Changing a minibinder against a phage head closure protein

The target is a phage head closure protein from Planococcaceae, or possibly one domain of it.

Target sequence: MYFDYANEFPHTAVVLHFVEGSEDELGNVQDGEWHTLHDAFACFIDTPSATEKYNAMQIKHQLDRYMYYAYGADIKPNTRIRFEGVEYEVETDAEDQGGMHEIMRVALKRVSQ

Starting binder sequence: SELLARELKEKVKARVREDFGDKGKDFYIDVDVYDVPPPKGVPPEGTHYVMIKVEVKYGPHDFTIVIWVDANKPGFVDESVDRIMDKIKRYLSH

Every structure and every effect on binding described here comes from computation, not experiment.

1. The binder's Trp68, on strand 3, changes to Arg, and its Arg90, on helix 3, to Gln. Trp68 lies against target Ala6, Glu8 and Phe9 and hydrogen-bonds to the Glu8 backbone, while Arg90 grazes target Met100 and Glu102. Predicted affinity increases, making this the best design so far. The pose shifts: Arg68 hydrogen-bonds along target Ala6, Asn7 and Glu8 and meets Pro10, Gln90 rests on target Met100, and binder Tyr34 and Val66 gain contacts. A slimmer residue at 68 may let the sheet settle closer, though neither mutation is isolated.

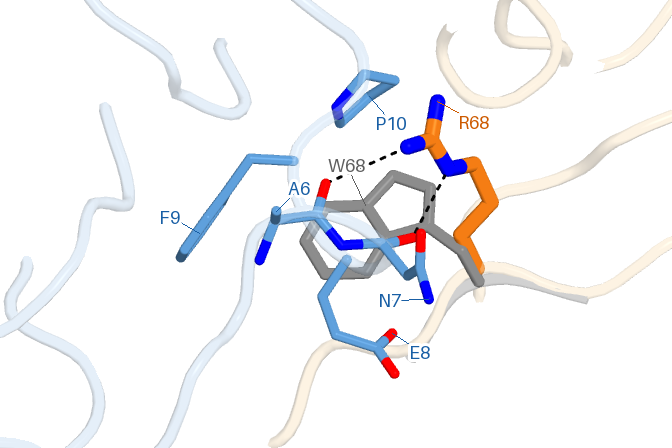
Trp68 to Arg, with the old binder laid onto the new pose, the old side chain gray, the new one orange and target Ala6 through Pro10 blue. The close-ups each come from a single predicted structure, whose polar contacts are dashed; the description keeps to bonds found in a majority of the models.

2. This variant takes Arg68 to Gln and loop residue His94 to Phe. Arg68 runs along target Ala6 through Glu8, and His94 contacts target Gly99 and Met100, hydrogen-bonding to the Gly99 backbone. Predicted binding is weaker. Gln68 only skims the target, and Phe94 keeps just Met100. A phenyl ring cannot replace histidine's hydrogen bond, but looser contact at either position could be responsible.

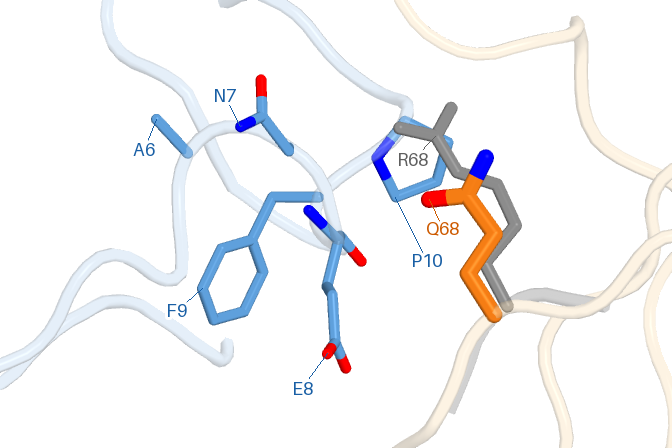
Arg68 to Gln, beside target Ala6 through Pro10.

3. The mutations are Phe63 to Val and Thr64 to Ser on strand 3, and Tyr91 to Arg on helix 3. All three old residues meet target Gln97. Thr64 also touches target Tyr68, and Tyr91 covers target Gly98 and Met100 while hydrogen-bonding to Glu102. Computed binding goes down sharply. The binder cannot be placed reliably, so its new contacts are unknown. Removing both aromatic rings from one target loop may leave it poorly held.

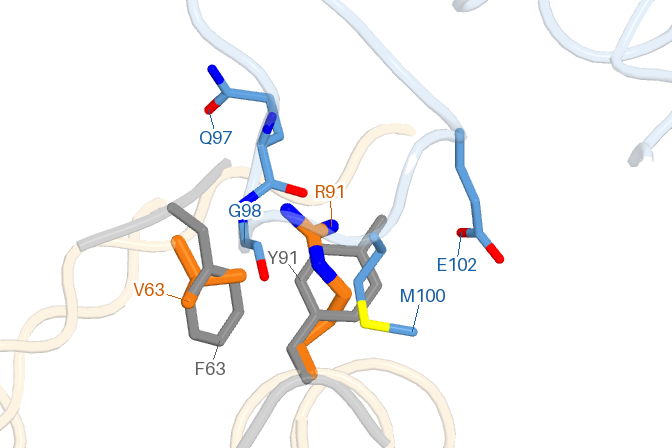
Tyr91 to Arg and Phe63 to Val, laid onto the earlier design's pose near target Gln97, Gly98, Met100 and Glu102.

4. On strand 3, Ile65 changes to Phe and Val66 to Pro. Ile65 has no lasting target contact, and Val66 sits against target Phe44 and Tyr68. The variant scores above the best design so far and replaces it. Pro66 keeps both aromatic partners and adds target Ile103, which Phe65 also brushes. Proline often disrupts strands, but its compact ring may suit this hydrophobic patch. The gain could also come from Phe65.

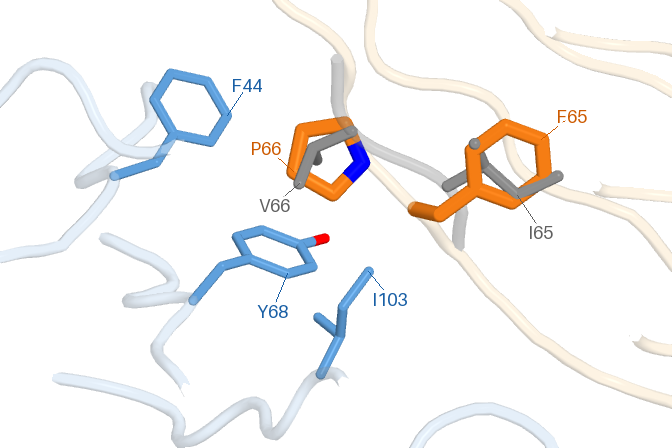
Val66 to Pro and Ile65 to Phe, with target Phe44, Tyr68 and Ile103.

5. Phe63 and Arg68 both change to Met. Phe63 leans on target Gln97, while Arg68 hydrogen-bonds with target Asn7 and Glu8 and touches Pro10. The pair is predicted to be very damaging. Met63 contacts target Gly98 instead, Met68 retains only Pro10, and binder Tyr34 loses target Thr47. Flexible methionine may be a poor substitute for the flat ring at 63, and the lost hydrogen bonds may add to the cost.

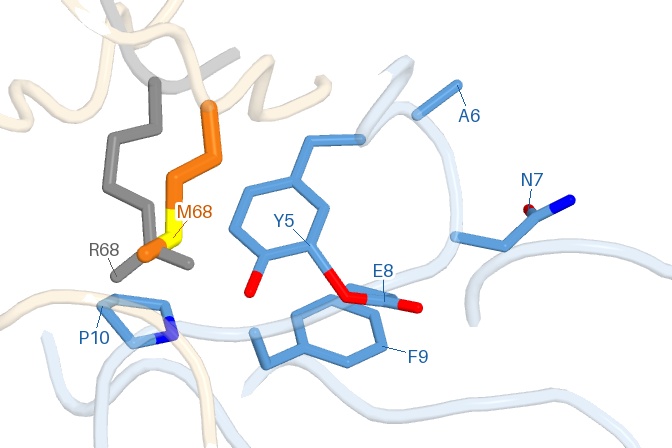
Arg68 to Met, beside target Tyr5 through Pro10.

6. The variant combines Glu55 to Ser on strand 2, Ile67 to Phe on strand 3, and Gln90 to Arg. Glu55 sits near the similarly charged target Glu52, Ile67 grazes target Glu8, and Gln90 contacts target Met100. Predicted affinity is about unchanged, and the mutations are not kept. Ser55 removes the charge conflict and Arg90 forms a salt bridge with target Glu102. However, binder Lys53 loses its bridge to Glu52 and binder Tyr34 loses target Thr47, so gains and losses may cancel.

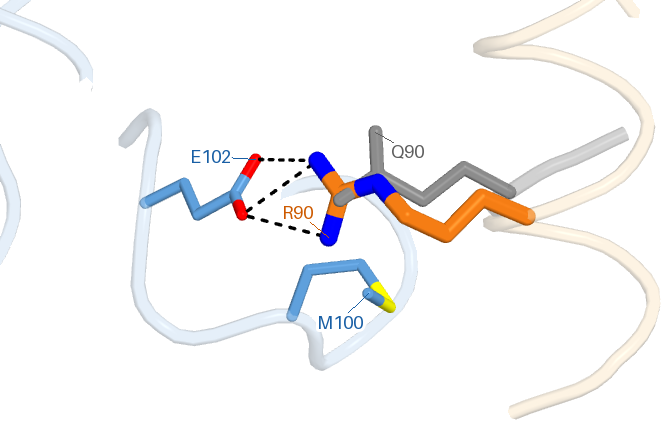
Gln90 to Arg, with target Met100 and Glu102.

7. Here Glu55 changes to Leu, Arg68 to Leu and Gln90 to Ser. On the target, the old residues respectively face Glu52, contact Asn7, Glu8 and Pro10, and rest on Met100. The set is predicted to be tolerated, scoring about level, and is not carried forward. Leu68 lies against Glu8 and Pro10, Leu55 makes no stable contact, and Ser90 hardly reaches Met100. Binder Val36 and Pro37 gain target Phe44 and His11, respectively. Arginine's hydrogen bonds thus seem replaceable, perhaps because new packing and less repulsion compensate.

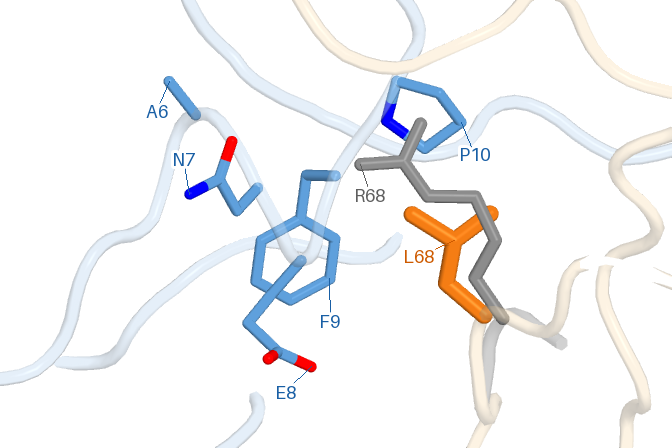
Arg68 to Leu, beside target Ala6 through Pro10.

8. Glu55, near target Glu52, changes to Ile, and Phe63, against target Gln97, to Asp. Predicted binding is much weaker. Asp63 hydrogen-bonds to the target Gly98 backbone, but binder Gln90 loses target Met100 and binder Tyr91 loses its bond to target Glu102. Since other replacements of Glu55 appear in tolerated variants, the likelier cause is putting a small charged group where a ring was.

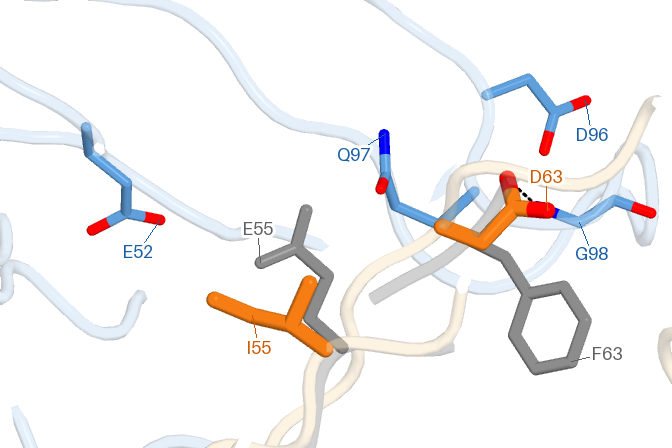
Phe63 to Asp and Glu55 to Ile, with target Glu52, Asp96, Gln97 and Gly98.

9. The mutations are Tyr34 to Leu on strand 1 and Glu55 to Tyr. Tyr34 spans target Phe44, Asp46 and Thr47, hydrogen-bonding to the Thr47 backbone, and Glu55 neighbors target Glu52. Computed binding goes down. Leu34 reaches only Phe44, Tyr55 finds no regular partner, and binder Arg68 loses its backbone bond to target Glu8. Leucine probably lacks the reach and the hydroxyl to serve this partly polar surface.

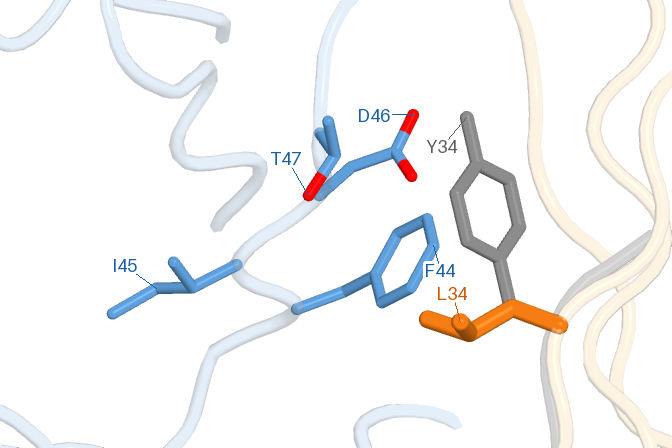
Tyr34 to Leu, beside target Phe44 through Thr47.

10. Arg15, on helix 1, changes to Lys, and Tyr91 to Arg. Arg15 has no consistent target contact, whereas Tyr91 covers target Gln97, Gly98 and Met100 and bonds to Glu102. The variant scores below the best design so far. Arg91 makes a salt bridge with Glu102 and a hydrogen bond to the Gln97 backbone, while binder Tyr34 loses target Thr47. The new polar contacts apparently do not make up for the fit of the aromatic ring.

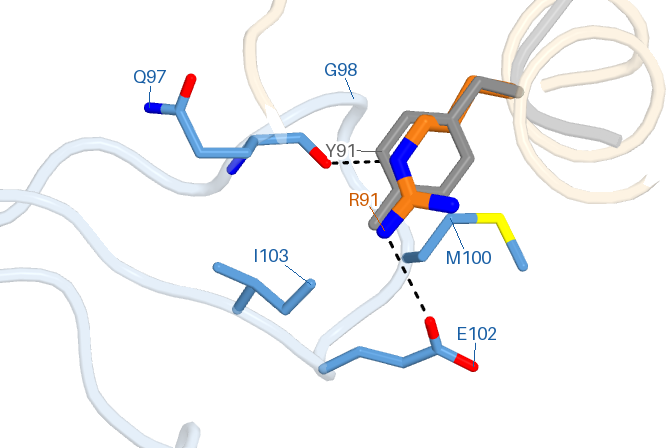
Tyr91 to Arg, with target Gln97, Gly98, Met100, Glu102 and Ile103.

11. This variant takes Phe63, which touches target Gln97, to Tyr, and Gln90, which touches target Met100, to Thr. Predicted affinity decreases greatly. Tyr63 keeps Gln97 and adds Met100, Thr90 falls out of contact, and binder Tyr34 again loses target Thr47. The added hydroxyl may be awkward to bury, but the contacts do not explain so large a drop.

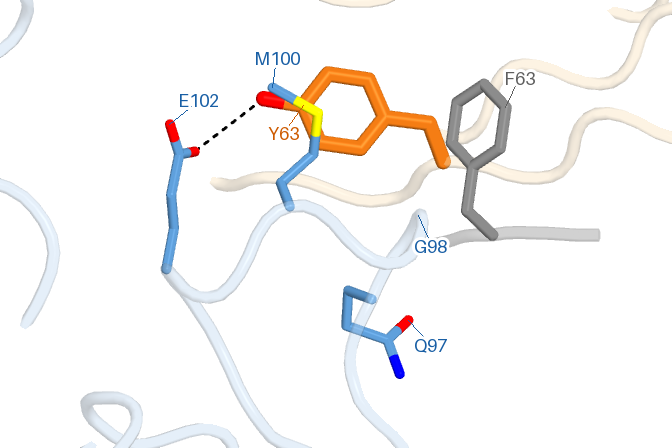
Phe63 to Tyr, with target Gln97, Gly98, Met100 and Glu102.

12. Loop residue Pro37 changes to Glu, alongside Tyr91 to Arg. Pro37 lightly touches target Pro10 and His11, and Tyr91 lies across the target loop around Met100. The combination is predicted to be strongly damaging. Arg91 makes the same contacts as in variant 10, and Glu37 makes none that persist. The steeper drop suggests that Pro37 matters, perhaps by stiffening its loop.

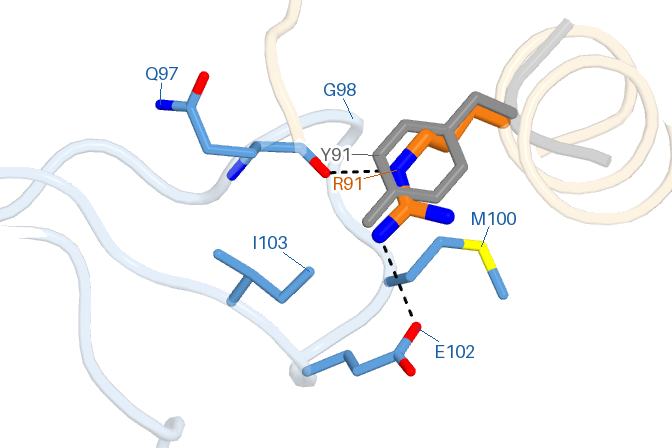
Tyr91 to Arg, near target Gln97, Gly98, Met100, Glu102 and Ile103.

13. The mutations are Pro66 to Leu and His94 to Gln. Pro66 sits among target Phe44, Tyr68 and Ile103, and His94 holds target Gly99 and Met100. Predicted binding is weaker. Leu66 keeps proline's partners and adds target Phe9, but Gln94 loses Gly99, and binder Tyr34 and Lys53 lose their bonds to target Thr47 and Glu52. The missing Gly99 contact or the extra bulk at 66 could account for this.

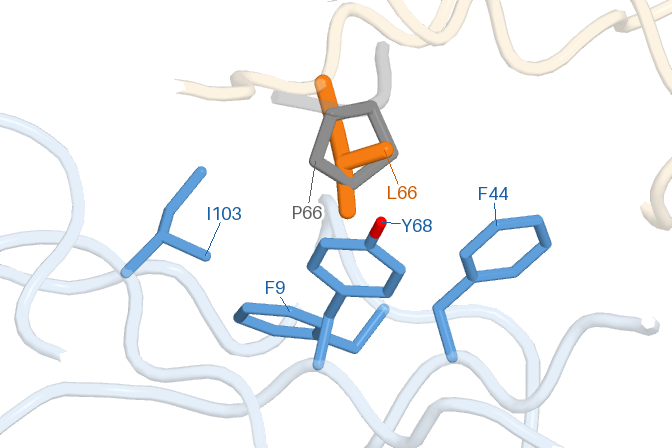
Pro66 to Leu, with target Phe9, Phe44, Tyr68 and Ile103.

14. Thr64 changes to Glu and Pro66 to Tyr. Thr64 touches target Tyr68 and makes a backbone hydrogen bond to target Gln97, while Pro66 occupies the adjoining hydrophobic patch. The variant scores far below the best design so far. No dependable arrangement of the complex emerges. A new charge and a large ring may be too much for this closely fitted stretch of strand.

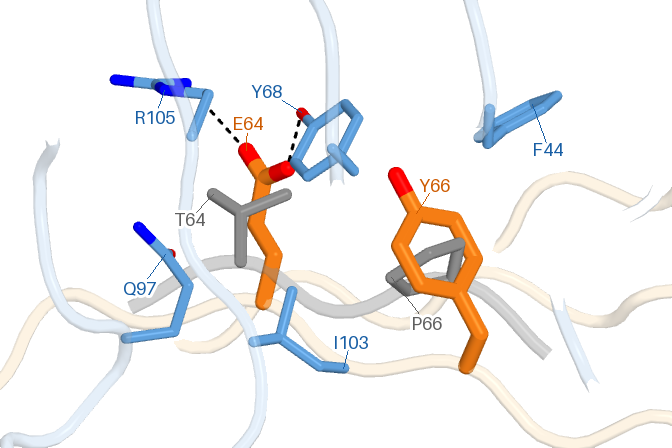
Pro66 to Tyr and Thr64 to Glu, with target Phe44, Tyr68, Gln97, Ile103 and Arg105.

15. Two loop residues change, Val36 to Tyr and His94 to Thr. Val36 rests on target Pro10, and His94 on target Gly99 and Met100. Computed binding goes down steeply. Tyr36 adds target Phe9, but Thr94 loses Gly99, and binder Tyr34 loses its packing against target Asp46 and Thr47. The larger residue at 36 may displace its neighbor, compounding the loss at 94.

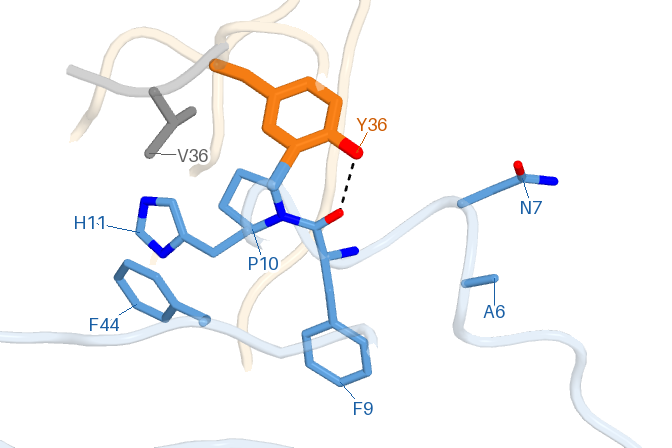
Val36 to Tyr, near target Phe9, Pro10, His11 and Phe44.

16. This variant returns Phe65 to Ile and Arg68 to Trp. Phe65 brushes target Ile103, and Arg68 engages target Asn7, Glu8 and Pro10. Predicted affinity decreases sharply. The modelled complex is too uncertain to read for contacts. Both residues come from the starting binder, so they may be incompatible with Pro66 or with the shifted pose.

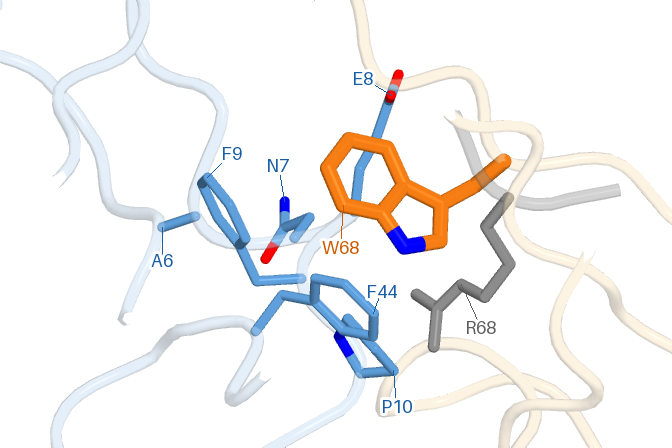
Arg68 to Trp, with target Ala6 through Pro10 and Phe44.

17. Lys53, on strand 2, changes to Leu, and Phe63 to Ala. Lys53 forms salt bridges with target Asp46 and Glu52 and lies along target Tyr68, while Phe63 contacts target Gln97. Predicted binding is far weaker. Leu53 touches target Phe44 and Tyr68 but cannot pair with the acids, Ala63 scarcely reaches the target, and binder Tyr91 loses Gln97. The lost charge and the lost ring may both contribute.

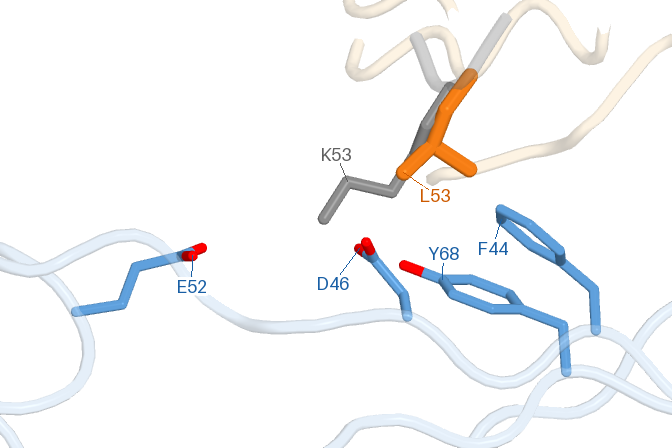
Lys53 to Leu, with target Phe44, Asp46, Glu52 and Tyr68.

18. The mutations are Asp30 to Glu on strand 1, His48 to Lys in a loop, and Met51 to Ser on strand 2. Only Met51 is in regular contact with the target, at Pro10 and Phe44. Computed binding goes up, and the variant becomes the best design so far. Ser51 keeps Phe44, which binder Lys53 now also reaches, while binder Pro66 loses target Ile103. A smaller residue at 51 may make room around Phe44, although Glu30 and Lys48, still without lasting contacts, could act indirectly.

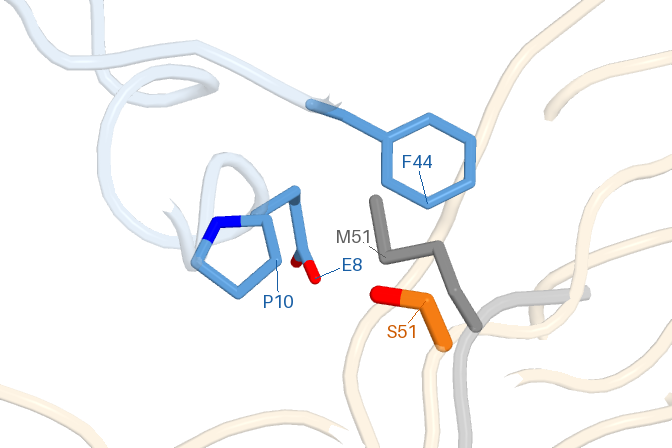
Met51 to Ser, with target Glu8, Pro10 and Phe44.

Variant 18 is the best design overall, with a confidently modelled interface and far stronger predicted binding than the start. It carries Asp30 to Glu, His48 to Lys, Met51 to Ser, Ile65 to Phe, Val66 to Pro, Trp68 to Arg and Arg90 to Gln.

Final binder sequence: SELLARELKEKVKARVREDFGDKGKDFYIEVDVYDVPPPKGVPPEGTKYVSIKVEVKYGPHDFTFPIRVDANKPGFVDESVDRIMDKIKQYLSH

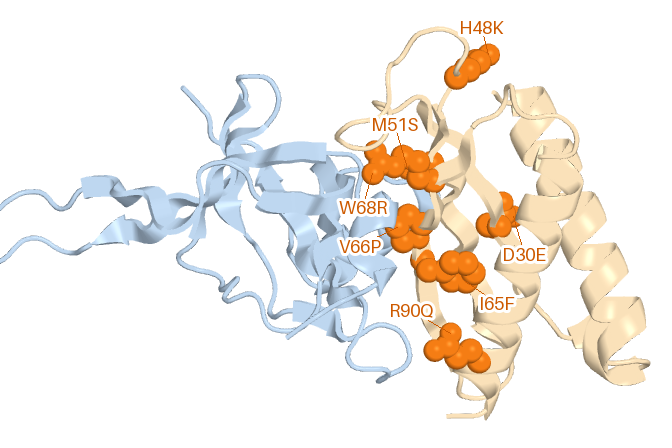
The whole final complex, with the target pale blue, the binder pale orange and side chains that differ from the start as orange spheres.

Because mutations always come in groups, the preferences at single positions are inferences. Against the target loop from Gln97 to Glu102, the predictions favor rings on the binder: Phe63 for packing, and Tyr91 and His94 for packing combined with hydrogen bonding. Around the target's hydrophobic Phe44 and Tyr68, they favor compact binder residues, namely Ser51, Thr64 and Pro66, the last accompanied by Phe65. At the polar rim, they favor binder Tyr34 reaching the target Thr47 backbone and positive Lys53 between target Asp46 and Glu52. Binder position 68, beside target Glu8 and Pro10, suits Arg, with Leu tolerated in one combination. Binder Arg83 and Lys87 pair with target Glu8 and Glu102 but are untested.

The predictions leave some freedom at binder positions 55 and 90. They argue against replacing the binder's rings at 34, 63, 91 or 94, removing the charge at 53, placing acids at 37, 63 or 64, or putting large aromatics at 36, 66 or 68. On this target, an added salt bridge or hydrogen bond does not appear to repay the loss of a well-fitted ring.